Fitting a minibinder to a HicB family antitoxin

A surface that mixes greasy side chains, acidic groups and exposed backbone poses a chemical problem: a partner must cover the nonpolar parts without stranding polar groups away from water. Here that surface belongs to a HicB family antitoxin from the Terrabacteria group, and the partner is a 71-residue minibinder. All structures and outcomes below are model predictions, and none has been checked by experiment.

Target sequence: MPKTLEQYLALPYRLEITPSEHGGFVVRYPELLGCVTQVERMEDAIPMAREILTGWLEIALEDGMDIPVPRSIDSYSGKFIIRMPKSLHRDLAERAEVEGMSLNHYAVSVLAATTPRHTGA

Starting binder: QHYLVFVAGRDGGPPSPRPGKDFPRERLSPADREALERFEAALPSMSRREAFRAARRILEEHPELRSDELR

Each variant mutates the parent, the best binder so far, and replaces it only by scoring above it. The first parent has no reliably predicted position on the target.

1. Problem: What does R49P/F52N/L59Y in the binder's second helix do, together with R66V in a loop? Solution: The variant scores below the parent. Neither docks convincingly, so contacts cannot explain the drop. Proline generally disrupts helices, but its effect is not isolated here.

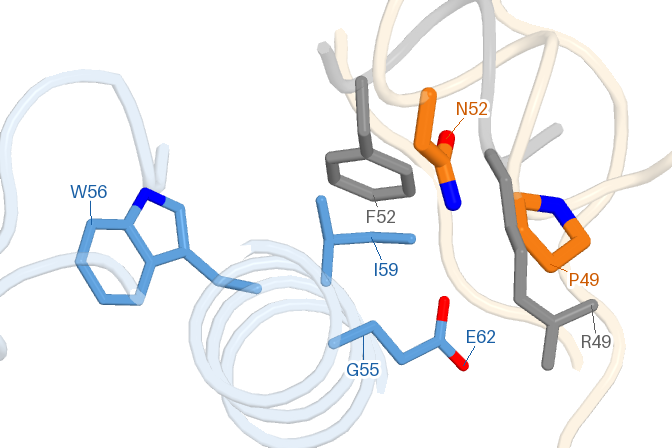
F52N and R49P near target G55, W56, I59 and E62, with old side chains gray, new ones orange and target residues blue. Each close-up shows one of several predicted models, with close polar atoms joined by dashes; only those that persist from model to model count as bonds in the text.

2. Problem: How does K21F/R48Q/R49A/R66P fare, removing positive charges from loops and the second helix? Solution: It also scores below the parent. The binder's placement remains uncertain, so the loss cannot be traced to any particular charge.

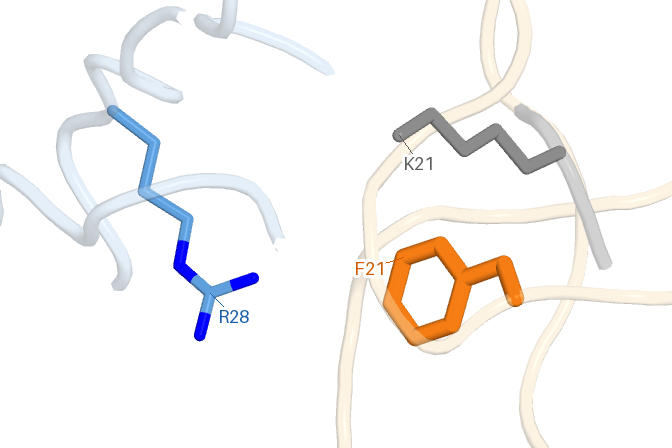
K21F near target R28, with the old binder superimposed on the new pose.

3. Problem: What follows from the loop mutations P15G/K21V? Solution: The variant scores about level with the parent, which stays. Glycine allows more backbone motion and valine removes a charge, but no dependable binding mode emerges.

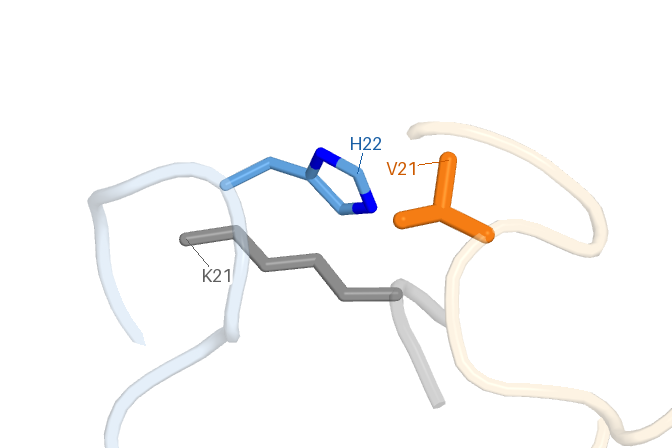
K21V near target H22, with the old binder superimposed on the new pose.

4. Problem: What happens when Q1S/H2M/Y3P/F6W rewrites the binder's opening loop and part of its first strand? Solution: This variant scores far above the parent and takes its place. A defined pose now appears. Binder W6 pairs backbone to backbone with target V36, hydrogen-bonds to the backbone of target G34 and to target T37, and rests against target I52, G55, W56 and I59. Binder M2 covers target V26 and V36, while its backbone hydrogen-bonds to target Q38. In the binder, S1 only grazes the target and P3 makes no lasting contact. Tryptophan offers a broader ring than phenylalanine and adds an NH donor, so it plausibly serves as an anchor, although the four mutations share the credit.

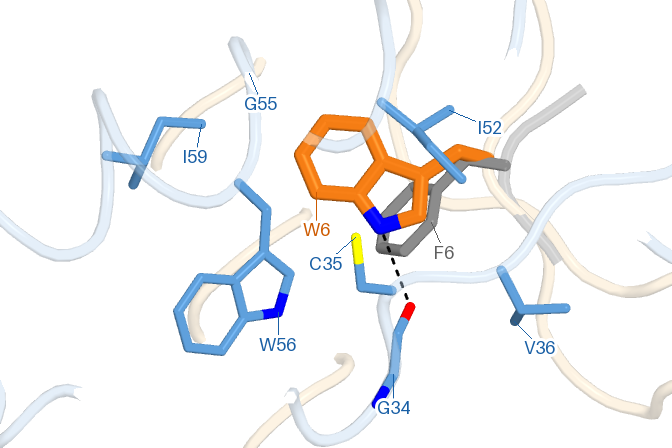
F6W among target G34, C35, V36, I52, G55, W56 and I59.

5. Problem: How does the new parent respond to M2A/W6P near its N-terminus, combined with L59A/E60R in the second helix? Solution: The result scores far below it, and the defined pose is lost. Alanines shorten binder M2 and L59, the latter previously against target L33, which binder E60 also brushed. Proline at position 6 lacks both the ring system of tryptophan and a backbone NH for strand pairing. Any of these losses could contribute.

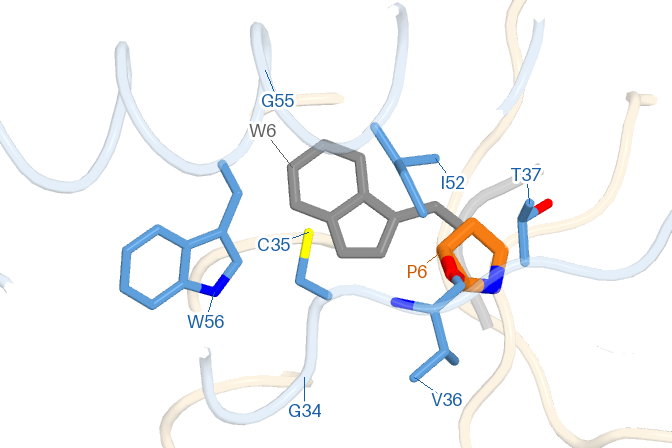
W6P beside target G34, V36, T37, I52, G55 and W56.

6. Problem: What is the effect of S16T/M46L, conservative swaps in the binder's second strand and a loop? Solution: Together they score far below the parent. Neither position touches the target consistently, before or after, so the contacts offer no explanation. An effect on the binder's own fold is possible.

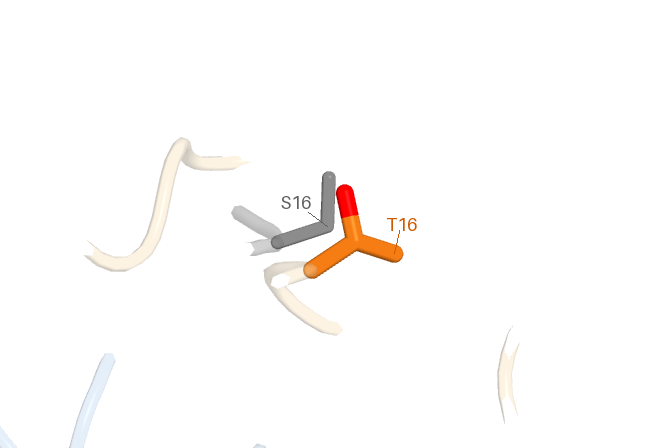
S16T, with no target residue near enough to be drawn.

7. Problem: Where does G20A/E60L, in a loop and the second helix, leave the design? Solution: It scores above the parent, and both mutations carry forward. Binder E60 only brushed target L33, whereas the new leucine settles against it. Exchanging a carboxylate for a hydrocarbon beside a greasy residue probably helps, but the pair is not separated. Binder A20 gains a faint contact with target Q38 that glycine lacked, and binder D22 stops resting on target H22.

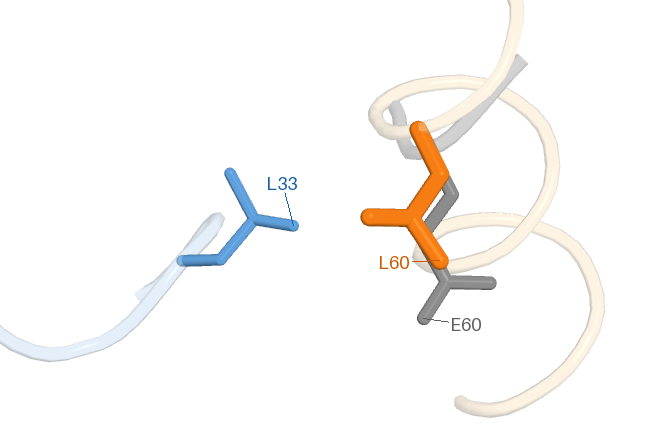
E60L next to target L33.

8. Problem: What comes of placing neutral polar residues in the second helix and a loop with R48Q/F52Q/R56S/L70T? Solution: The variant scores far below the parent and has no trustworthy pose. Binder F52 had nestled among target W56, I59, A60 and M65, while binder R48, R56 and L70 leaned on target I59, M65 and E21, respectively. The replacements offer less nonpolar surface, which may leave that patch poorly covered.

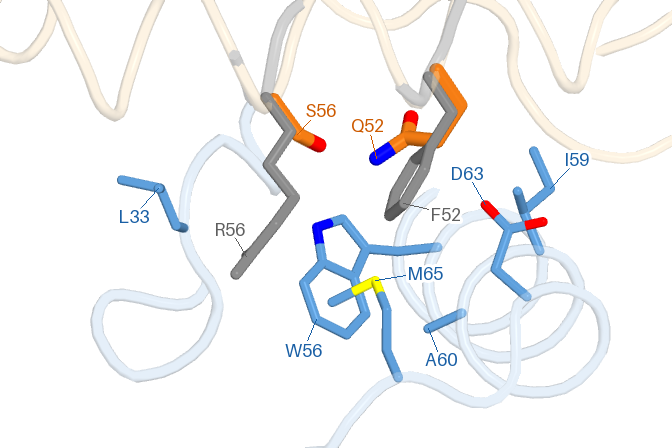
F52Q and R56S near target W56, I59, A60 and M65, with the variant superimposed on the earlier design's pose.

9. Problem: How does F52Y/R66F compare, adding a hydroxyl in the second helix and an aromatic ring in a loop? Solution: Its score falls far below the parent's, and the binder shifts. Binder Y52 hydrogen-bonds to target E51 and lies on target G55 and I59, giving up phenylalanine's contacts with target W56, A60 and M65. Binder position 66 moves from target L33 to G34. Elsewhere, binder R48 gains a salt bridge to target E51, but binder M2 loses target V26 and Q38, and binder W6 loses target G55. The new interactions apparently fail to compensate for the original fit.

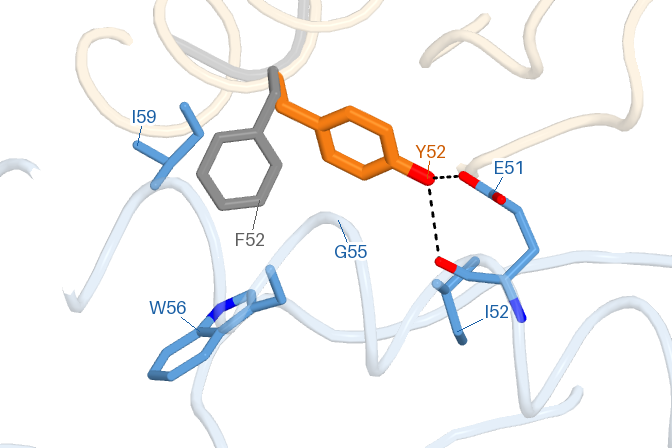
F52Y near target E51, I52, G55, W56 and I59, with the old binder superimposed on the new pose.

10. Problem: What if R53M/R66V turns a helix arginine and a loop arginine into nonpolar residues? Solution: The pair scores far below the parent, with docking now uncertain. Binder R53 had formed a salt bridge with target D63, which methionine cannot make. Valine also has much less reach than binder R66, which lay against target L33. Either change may matter.

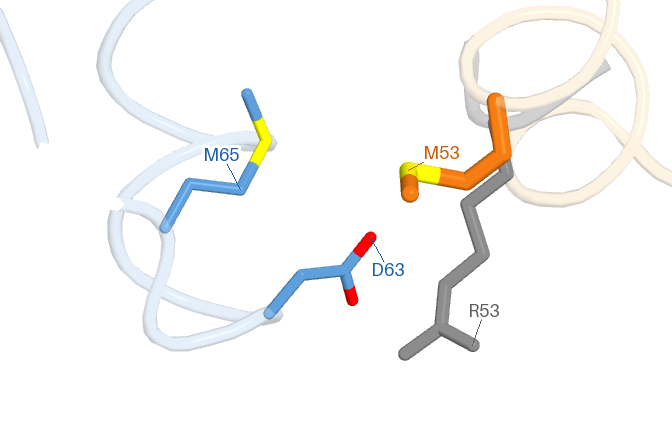
R53M near target D63 and M65.

11. Problem: How does S1G/P15Q in the loops perform alongside R49K/L59W in the second helix? Solution: Far below the parent is where it scores, and no clear pose survives. Binder S1 had only light contacts, but binder P15 sat on target E51 and I52, and binder L59 on target L33. Binder R49 lay along target I59 and E62, hydrogen-bonded to the latter's backbone and formed a salt bridge with target D63. Lysine keeps the charge but lacks arginine's flat, multi-donor tip, one possible cause among several.

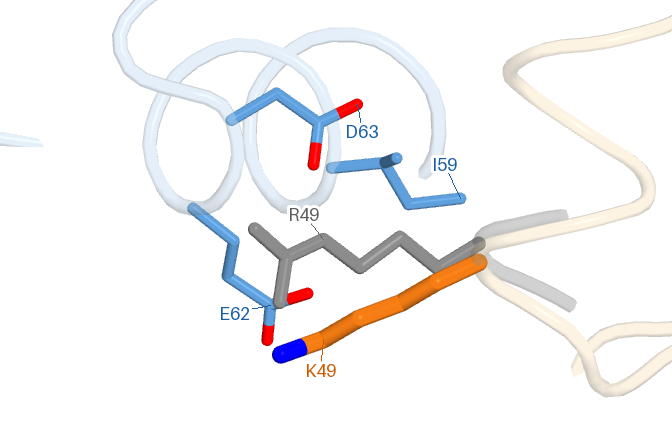
R49K near target I59, E62 and D63, with the variant superimposed on the earlier design's pose.

12. Problem: What does W6V/R48W/R56I/L70K bring, spanning the first strand, second helix and a loop? Solution: This combination scores far below the parent. Its placement is no longer dependable. Valine suits strands but probably cannot span the target surface from G34 to I59 as binder W6 did. The binder side chains resting on target I59, M65 and E21 change too, obscuring the cause.

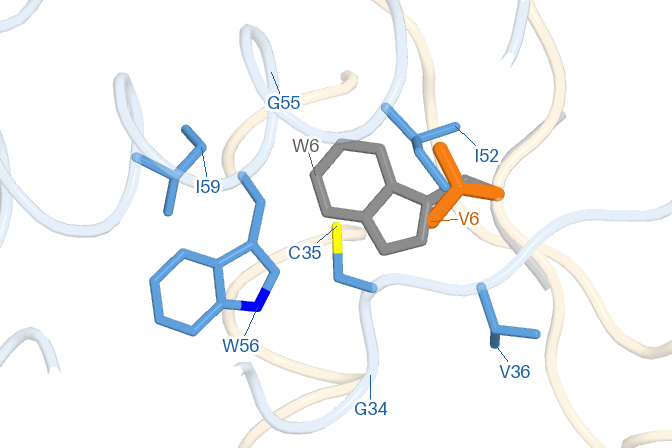
W6V facing target G34, C35, V36, I52, G55, W56 and I59.

13. Problem: What happens with V5Y/F52W/L59M/R66Y, which puts large aromatics in the first strand, second helix and a loop? Solution: The score lands far below the parent's, without a settled pose. Binder V5 had fitted against target V36, T37 and Q38, binder F52 against the patch around target W56, and binder L59 and R66 against target L33. Larger rings might crowd these places, though no mutation is isolated.

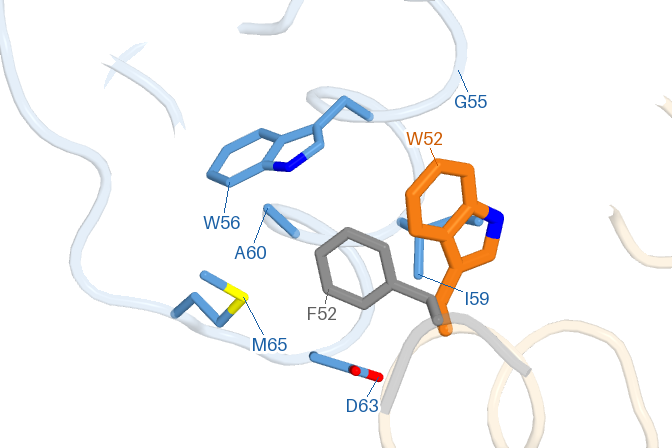
F52W near target W56, I59, A60 and M65, with the variant superimposed on the earlier design's pose.

14. Problem: How does F52L/R66E do, exchanging a helix aromatic for leucine and reversing a loop charge? Solution: It scores far below the parent and loses its defined placement. Leucine stays greasy but lacks the flat ring that met target W56, and glutamate may suit target L33 less than arginine's long chain. Glutamine, tyrosine, tryptophan and leucine at binder position 52 have all accompanied large drops, suggesting a specific fit, although other mutations were always present.

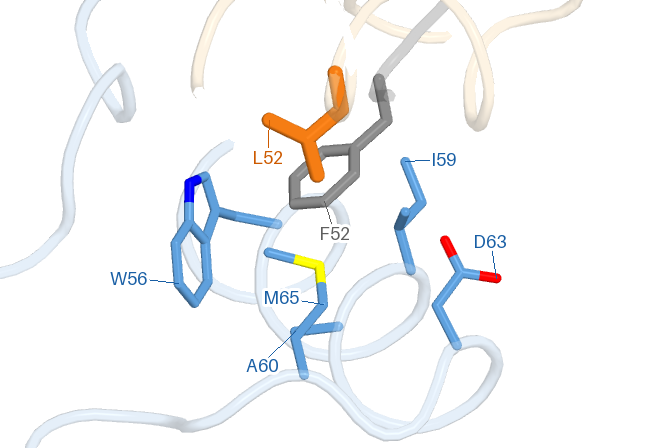
F52L beside target W56, I59, A60, D63 and M65.

15. Problem: What results from M2D/W6V in the opening loop and first strand? Solution: The variant scores far below the parent, and the model cannot place it reliably. Aspartate puts a charge where binder M2 covered target V26 and V36, and valine removes the ring system of binder W6. This supports the importance of the two positions jointly, without ranking them.

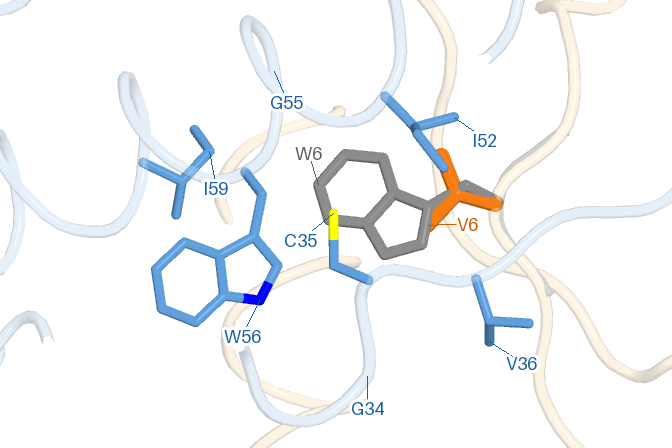
W6V near target G34, V36, I52, G55, W56 and I59.

16. Problem: How does M2W/V5T compare, changing the same loop and strand? Solution: It scores below the parent. Binder W2 still covers target V26 and V36 and also reaches target R28, but its backbone hydrogen bond to target Q38 is gone. Binder T5 retains target V36 and Q38 while losing T37. A looser fit along the target's strand is a plausible reason.

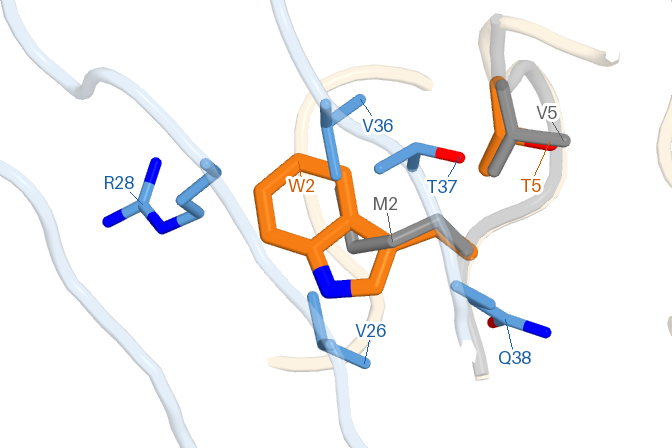
M2W and V5T beside target V26, R28, V36, T37 and Q38.

The best design overall is variant 7, carrying Q1S/H2M/Y3P/F6W/G20A/E60L. It scores far above the starting binder, and its interface is predicted with confidence.

Final binder: SMPLVWVAGRDGGPPSPRPAKDFPRERLSPADREALERFEAALPSMSRREAFRAARRILLEHPELRSDELR

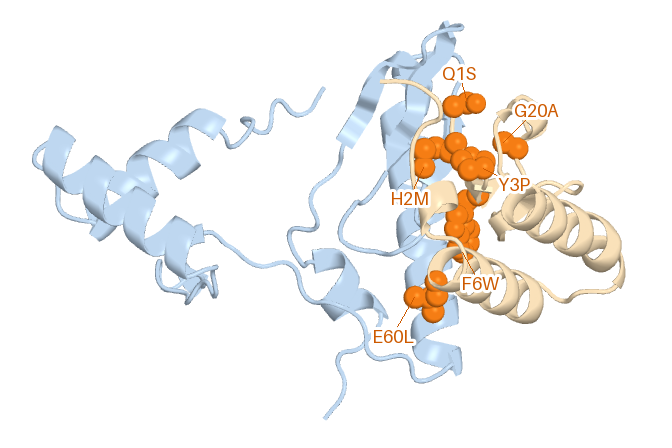
The final complex, with the target pale blue, the binder pale orange and side chains that differ from the start as orange spheres.

The predictions favor a binder that pairs with the target's strand at V36 and covers the neighbouring nonpolar helix face. Along the strand, they favor methionine at binder position 2, valine at 5 and tryptophan at 6, with binder P15 resting on target E51 and I52. From the second helix, they favor phenylalanine at 52 against target W56, I59, A60 and M65, leucines at 59 and 60 against target L33, and arginines at 49 and 53 to meet target D63. Binder R48, R56 and R66 lend their long chains to the packing.

The predictions argue against shrinking binder W6, charging position 2, replacing binder F52 or stripping away those arginines. They also caution against assuming that larger rings or conservative swaps away from the interface are harmless. Because every variant combines mutations, each single-position preference remains an inference.